Reshaping a nanobody against an HTH iclR-type domain

An arginine on one of the target's helices offered the nanobody a positive charge, hydrogen-bond donors and a long stalk to pack against. The target was an HTH iclR-type domain-containing protein from Enterocloster clostridioformis. Nothing was measured in a laboratory: every structure and every outcome came from computational prediction.

Target sequence: MERESQYTISSVKTALKVLKLFDSAHKSMTLTENTERADMRKGTMVRVLTTQEEEGFVRYDEISKRYSLGMSIYVLSSNAFQFISVVEAAGLTPAILYLGIWTVFWSSRRRLRRSDCQGH

Starting nanobody: EVQLVESGGGLVQAGDSLRLSCTASGRTFYREPHAWFRQAPGKEREFVSVINVRIDFTDYADSVRGRFSISADSAKNTVYLQMNSLKPEDTAVYYCAVETRPPFGPDFTESTFDHWGQGTQVTVSS

Predicted starting complex, target first:
């Protein structure tokens, strides 16, 4: 059972809930899919998704009729990542970091071809 | 300014079908919610149906769900209400409306629509 603060604004909570519906299994969803997963009235979902689109938090593809996360999510995530220390990322696994650096270096040299340089 | 003109009302018998049209002039059609409302004699105006063409959204009042169908022809700036299996209780003046201002709440209610047509009478006899 969750406790709800008397300072909770239900429409803000609802908008955040809808944003969280987008995950690795649901990268894009129609209005109907969003409505069913959130167990909300269709009119409420329309209002929420429209507001989120106006603010860039979701994007709407008029051809497929599907919503997905928008560029504002990337920008905010990037800003938040500024405060996550490099130590935390570098300390996860030295082997993975080493292999990742080597792979990026190798791929970068292939893409930045100006001469015959191949490798580390 | 948006101007809305309804047409297609008339007198029909119970069980008949009727199609209402609402032609919008001005620039607000594709992106804005368009709705039908109705007002029976002595009653408050009530929501019937809403459409937003851009996001492929439609909704209906429970009293008409399954019998009425809302649609649009964006090329003609026209919204239609196909009314099937009409009943005497569907007798009302039918109004079309558009919502051009952001609402303060999530619902589609009479107060959220800022432009209205003059209405068209639908009378369903027994």
């Amino acid at each position: 059972m969750e406790r709800e603060s008397q300072y909770t604004i239900s429409s803000v909570k609802t908008a955040l809930k809808v944003l969280k519906l987008f995950d690795s299994a649901h990268k894009s969803m129609t209005l109907t899919e969003n409505t069913e997963r959130a167990d909300m009235r269709k009119g409420t979902m329309v209002r929420v998704l429209t507001t989120q689109e106006e603010e860039g938090f979701v994007r709407y593809d008029e051809i497929s009729k599907r919503y997905s996360l928008g560029m504002s999510i990337y920008v905010l995530s990037s800003n938040a990542f500024q405060f996550i220390s490099v130590v935390e990322a570098a300390g996860l696994t030295p082997a993975i970091l080493y292999l990742g650096i080597w792979t990026v270096f190798w791929s970068s040299r292939r893409r930045l071809r100006r001469s015959d340089c191949q490798g580390h | 300014e948006v101007q809305l003109v309804e047409s297609g009302g008339g007198l029909v018998q119970a069980g008949d079908s009727l199609r209402l049209s609402c032609t919008a002039s001005g620039r607000t059609f594709y992106r804005e919610p368009h709705a039908w409302f109705r007002q029976a004699p002595g009653k408050e105006r009530e929501f019937v149906s809403v459409i937003n063409v851009r996001i492929d959204f439609t909704d209906y009042a429970d009293s008409v769900r399954g019998r009425f169908s809302i649609s649009a022809d964006s090329a003609k700036n026209t919204v239609y209400l196909q009314m099937n299996s009409l009943k005497p209780e569907d007798t009302a003046v039918y109004y079309c409306a558009v919502e051009t201002r952001p609402p303060f709440g999530p619902d589609f209610t009479e107060s959220t629509f800022d432009h209205w047509g003059q209405g068209t009478q639908v009378t369903v006899s027994s």

Residues are numbered sequentially along each chain, not by an antibody scheme. That arginine, target R47, was surrounded by the binder's CDR3 loop. CDR2 reached from the same helix to the target's strands, and CDR1 touched target E62 in a loop. All substitutions were in the binder, and each mutant was built on and compared with the working design, the best one so far.

The first mutant was Y30H+F57V+P106S. In CDR1, Y30 had hydrogen-bonded to target E62. In CDR2, F57 had rested against target L31, K42, G43 and V46, and in CDR3, P106 had touched target T44 and bonded through its backbone to R47. Predicted affinity decreased sharply, and no reliable pose emerged. All three side chains became smaller or more polar, so lost packing was a plausible cause.

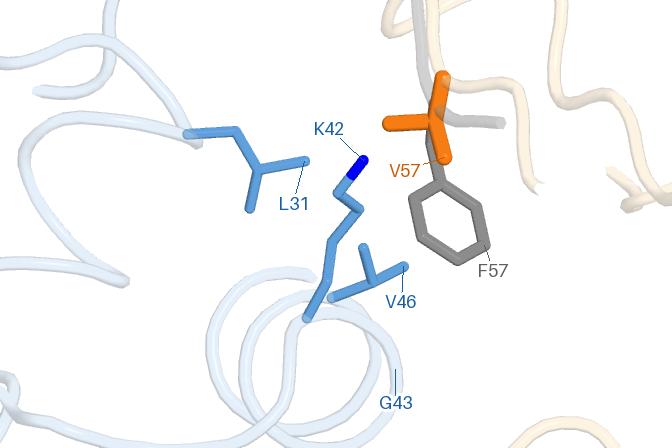
F57V beside target L31, K42, G43 and V46, with the old side chain gray, the new one orange and target residues blue. Here and below, any dashes link polar atoms that lie close in one sampled model; the text counts only contacts that most of the models share.

I55L+F57I changed the CDR2 residue lying on target V46 and Y60 together with the neighboring phenylalanine. The modelled interaction got weaker, again without a trustworthy pose. Both positions stayed hydrophobic, which suggested that shape mattered too.

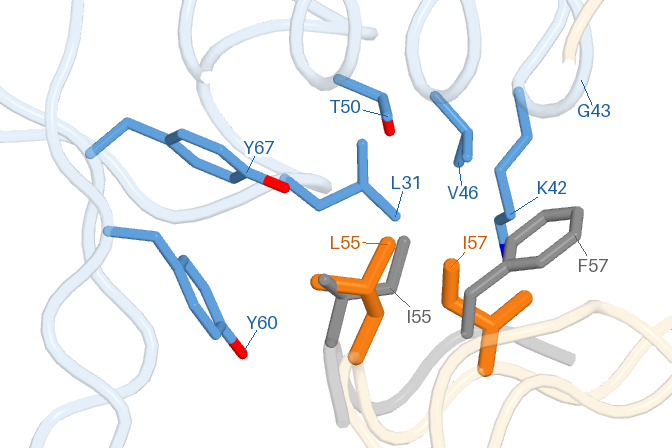
I55L and F57I among target L31, K42, G43, V46 and Y60.

I55V+P106L shortened that isoleucine and replaced the proline beside target T44. Predicted affinity increased greatly, and this became the working design. V55 still covered target V46 and Y60, while L106 kept the proline's contacts and also reached S11. The leucine probably buried more of the helical surface, although the valine may have contributed.

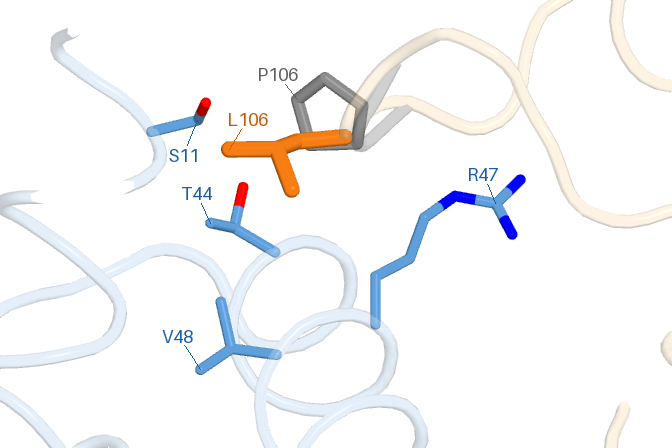
P106L near target S11, T44, R47 and V48.

In N52V+F104D+D107E, neither N52 in CDR2 nor F104 in CDR3 had touched the target steadily, whereas D107 had formed a salt bridge with target R41 and a backbone hydrogen bond with R47. The modelled interaction got stronger, and all three substitutions were carried forward. E107 kept the same partners, V52 and D104 made no lasting contact, and a salt bridge from binder R31 to target E62 disappeared. These contacts did not explain the gain, though extra negative charge near the target's arginines might have helped.

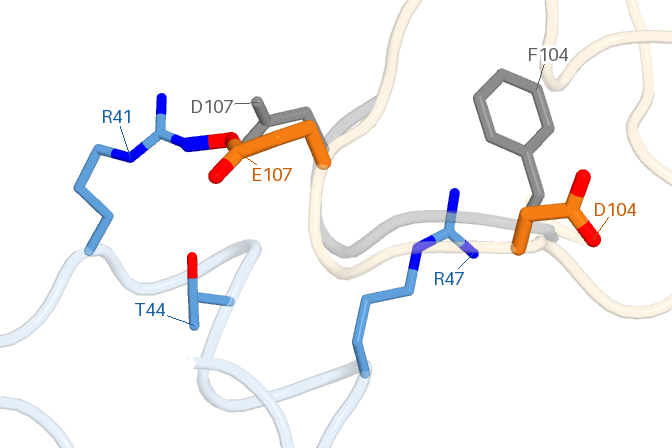
D107E and F104D with target R41, T44 and R47.

Next came R54I+E107A. R54, in CDR2, had formed salt bridges with target E53 and E62 and lain against Y60, while E107 had paired with target R41. A large decrease in predicted affinity followed. I54 retained packing and both positions still made backbone hydrogen bonds, but their salt bridges vanished, as did the bond from binder Y30 to target E62. Binder R31 regained E62, apparently too little to offset the lost charge pairs.

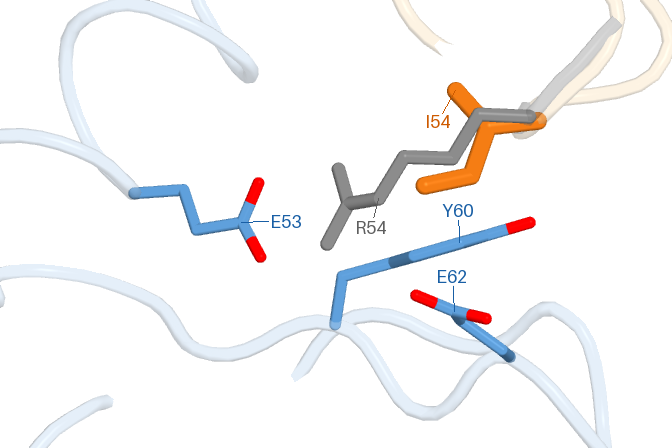
R54I beside target E53, Y60 and E62.

Y30V+E99R altered the tyrosine on target E62 and the CDR3 glutamate that formed a salt bridge with target R47. The modelled interaction became much weaker, and the complex could not be placed with confidence. Valine has no hydroxyl to offer, and the new arginine would be expected to repel R47.

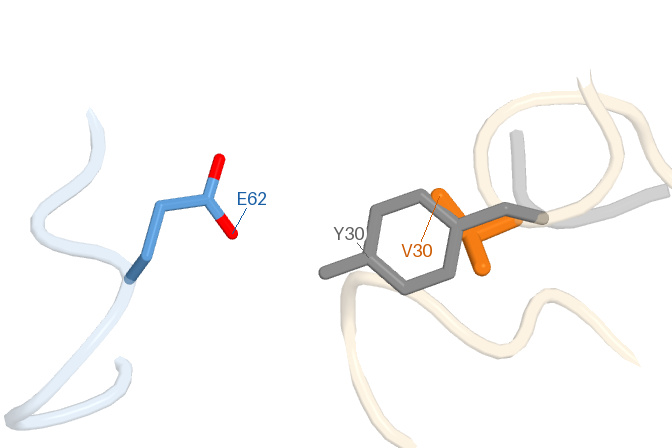
Y30V next to target E62.

P103S+G105S introduced serines in CDR3, where P103 had leaned on target R47 and G105 had only grazed it. Predicted affinity increased, making this the new working design. S103 hardly met R47, but the backbone of S105 and binder T112 now hydrogen-bonded to it, and the L106 backbone bonded to target T44. Exchanging a rigid proline and a flexible glycine probably let the loop settle differently around the arginine.

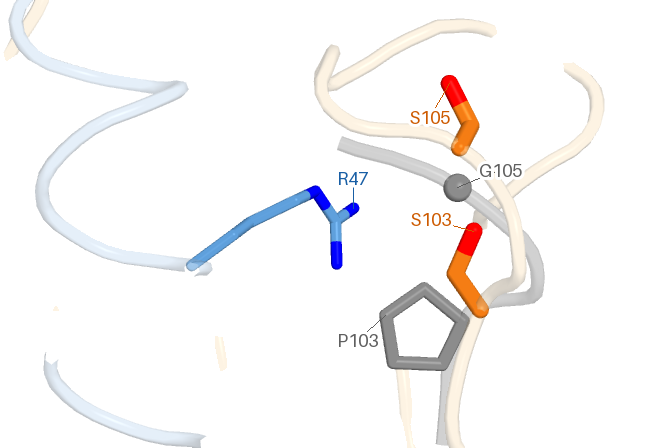
P103S and G105S around target R47.

R54Q+L106Y replaced the arginine paired with target E53 and E62 and the leucine now lying on target S11, T14 and T44. Predicted affinity fell steeply. Y106 added hydrogen bonds to target S11 and T14 and reached V48, but Q54 only brushed the target, and binder T112 lost R47. The missing salt bridges may have outweighed the tyrosine's new contacts, or its bulk may have disturbed the loop.

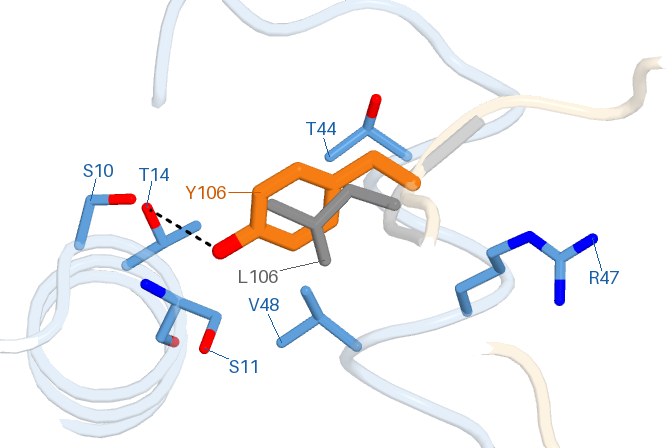
L106Y among target S11, T14, T44, R47 and V48.

With R54F+F57L, the same arginine changed alongside the ring covering target L31, K42, G43 and V46. The modelled interaction got far weaker. F54 still lay on target Y60 but could not pair with the glutamates, and L57 no longer touched G43. Binder R31 picked up target E62, while T112 let go of R47. Lost charge pairing and poorer packing were both likely contributors.

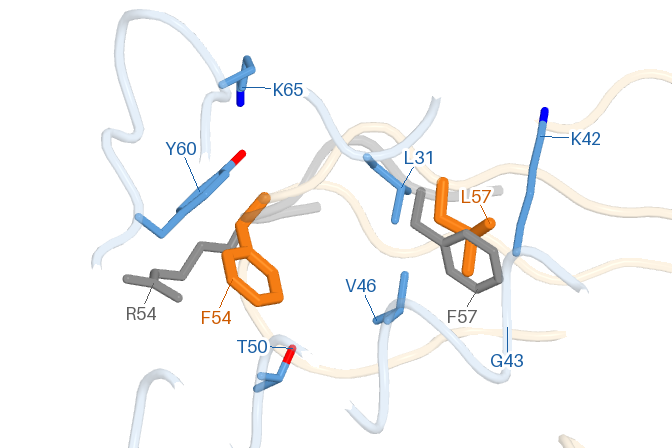
R54F and F57L near target L31, K42, G43, V46, Y60 and K65.

Y30D+R54Q changed both binder residues that gripped target E62. The result was a decrease in predicted affinity. D30 had no steady partner, as might be expected of an acid near another acid. Q54 hydrogen-bonded to E62 and held Y60 through its backbone, but a neutral amide was probably a poor replacement for the arginine's charge.

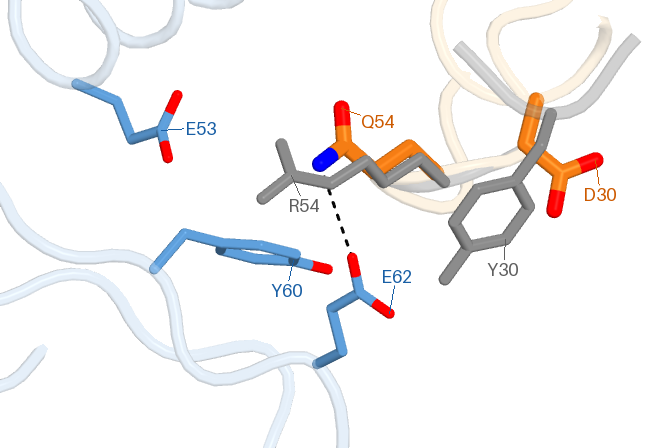
R54Q and Y30D with target E53, Y60 and E62.

F57L+E99P paired the phenylalanine on the target's G43 patch with the glutamate on target R47. Predicted affinity decreased by a wide margin. This time L57 kept all the ring's partners, whereas P99 had no steady contact. Binder S103 gained a hydrogen bond to R47, and L106 lost its bond to target T44. The broken salt bridge was the most visible explanation, though proline could also have distorted CDR3.

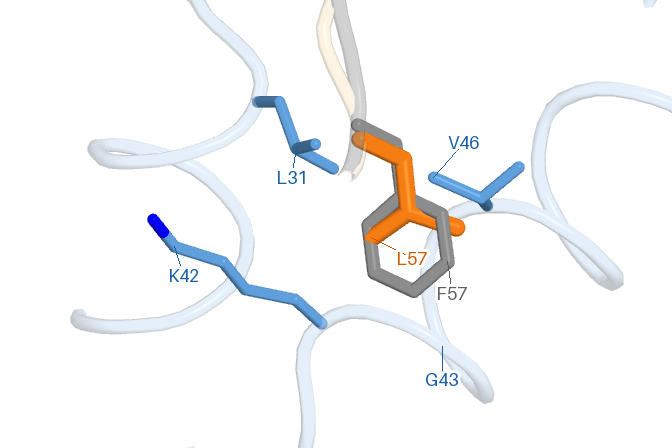
F57L against target L31, K42, G43 and V46.

R54M+F57I put aliphatic side chains in place of the arginine at target E53 and E62 and the ring over G43. The modelled interaction weakened greatly, leaving no dependable pose to inspect. Methionine approaches arginine in length but lacks its charge, and branched isoleucine may have fitted the patch poorly.

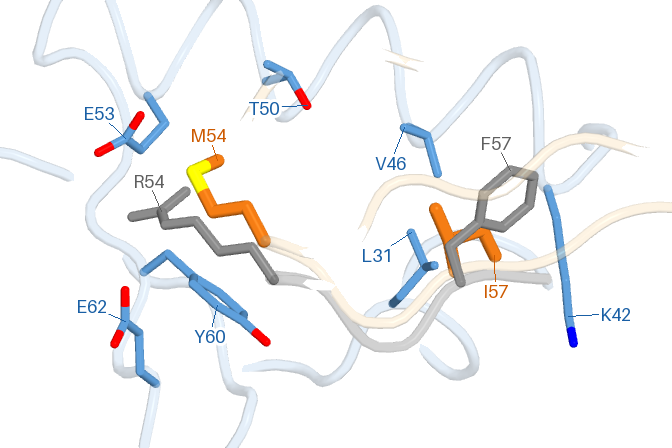
F57I and R54M near target L31, K42, V46, E53, Y60 and E62.

E32Q+V55I+L106D involved a CDR1 residue without steady contact, the valine on target V46 and Y60, and the leucine on target S11, T14 and T44. There was a large drop in predicted affinity. Q32 remained unengaged and I55 kept the valine's partners, but D106 left the leucine's patch for target R41. Binder Y30, R54 and F57 also lost contacts. A short, charged side chain probably could not supply the leucine's packing.

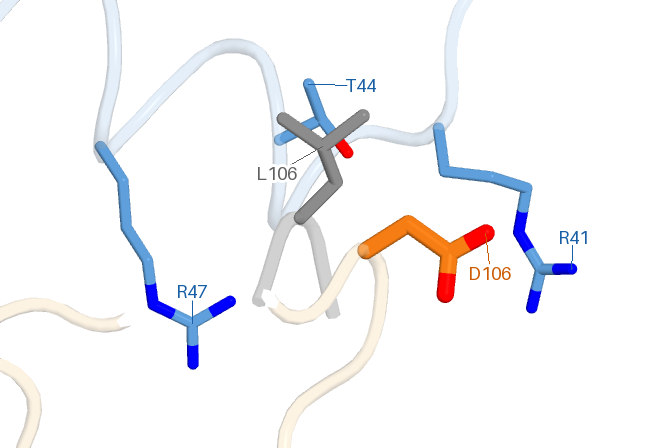
L106D with target R41, T44 and R47, the old binder laid onto the new pose.

In S105E+F108Y, the serine had held target R47 through its backbone, and F108, also in CDR3, had rested on target G43 and R47. Predicted affinity was essentially unchanged, so the working design stayed. Both new residues preserved those contacts, while binder S103 gained a bond to R47 and E107 and T112 lost theirs. A backbone bond can survive a side-chain swap, and tyrosine keeps the ring, which probably explained the tolerance.

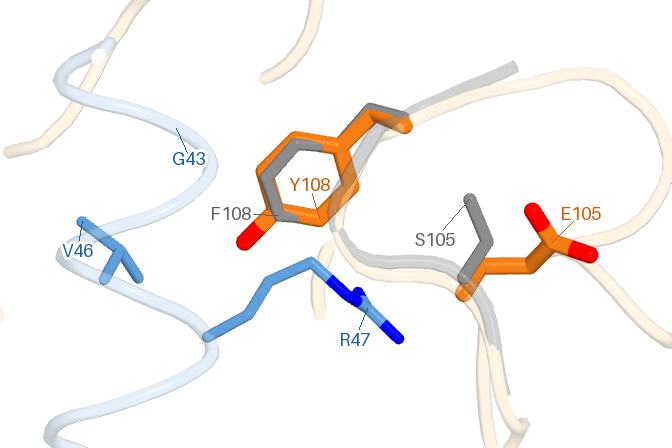
S105E and F108Y beside target G43, V46 and R47.

F57T+F108D exchanged both rings that lay over target G43. The modelled interaction got much weaker. T57 touched only target L31, and although D108 formed salt bridges with R41 and R47, binder S105 and E107 lost their backbone bonds to R47. Glycine leaves a helix surface open for flat rings to cover, and new charge pairs apparently could not replace that cover.

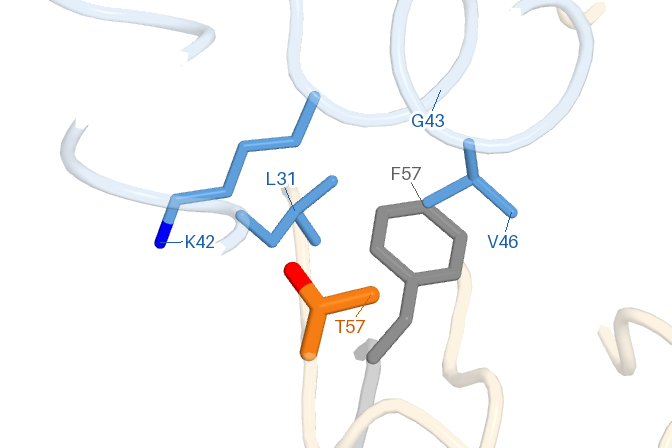
F57T with target L31, K42, G43 and V46.

D56M+L106E changed a CDR2 aspartate touching target K65 and the leucine spanning target S11, T14 and T44. Predicted affinity went down. M56 still met K65, but E106 kept only T44, and binder T112 lost R47. As with aspartate, a charged group seemed ill suited to the leucine's patch, though removing an acid beside the lysine may also have hurt.

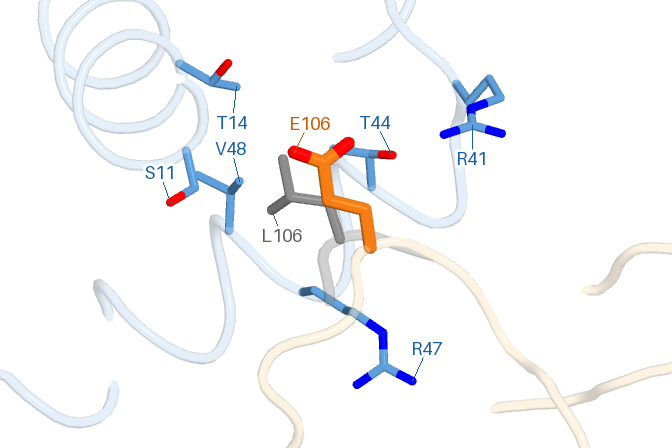
L106E among target S11, T14, R41, T44 and R47.

D56P+S105Y revisited the aspartate at target K65 and the serine at target R47. This weakened the modelled interaction. Both positions kept their partners, but binder V55 shifted its packing from target V46 and Y60 to L31, and the L106 backbone bond moved from target T44 to R47. The proline may have bent CDR2 and displaced its neighbor.

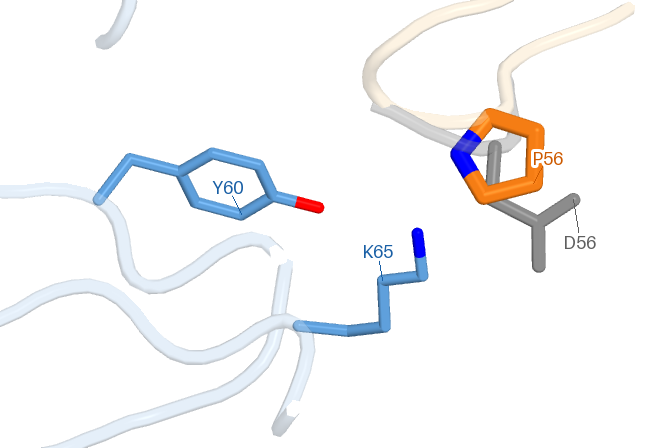
D56P beside target Y60 and K65.

V55T+L106G acted on the valine against target V46 and Y60 and the leucine against S11, T14 and T44. Predicted affinity decreased markedly. T55 lost target V46, and G106 retained only a backbone bond to T44. Less nonpolar contact at both positions was the likely reason.

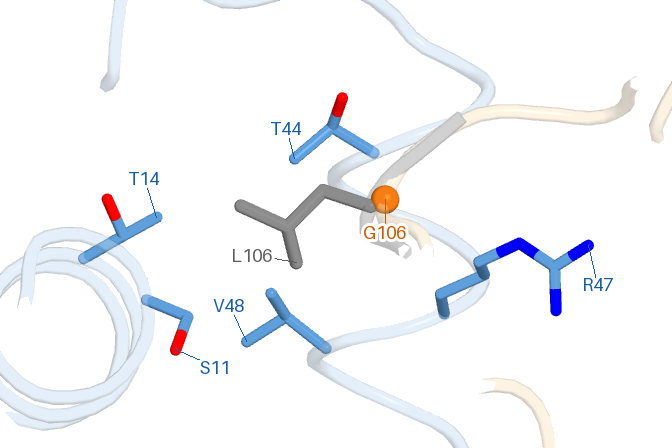
L106G near target S11, T14, T44, R47 and V48.

The best design overall was the one reached with P103S+G105S. It carried N52V+I55V+P103S+F104D+G105S+P106L+D107E, with a confidently modelled interface and far higher predicted affinity than the start.

Final nanobody: EVQLVESGGGLVQAGDSLRLSCTASGRTFYREPHAWFRQAPGKEREFVSVIVVRVDFTDYADSVRGRFSISADSAKNTVYLQMNSLKPEDTAVYYCAVETRPSDSLEFTESTFDHWGQGTQVTVSS

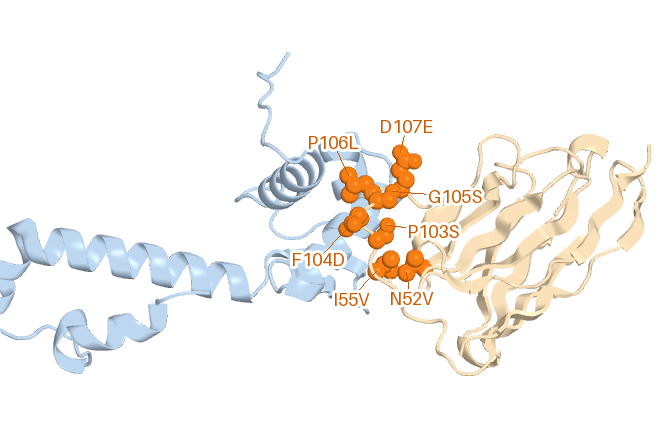
The final complex, with the target pale blue, the binder pale orange and side chains that differ from the start as orange spheres.

Because substitutions always came in groups, each position's preference remains an inference. The predictions favored charge matching, with binder E99 facing target R47, E107 facing R41, and R54 facing E53 and E62, supported by Y30. They also favored a CDR3 that cradled target R47 with hydrogen bonds from binder S105, E107 and T112.

For packing, the predictions favored phenylalanine at binder position 57 and an aromatic ring at 108 over the target's G43 patch, a compact valine at 55 against target V46 and Y60, and leucine at 106 across target S11, T14 and T44. The changes they counted against were removing or reversing the paired charges, shrinking the rings, giving up the aspartate at binder position 56, and placing an acid or glycine at 106.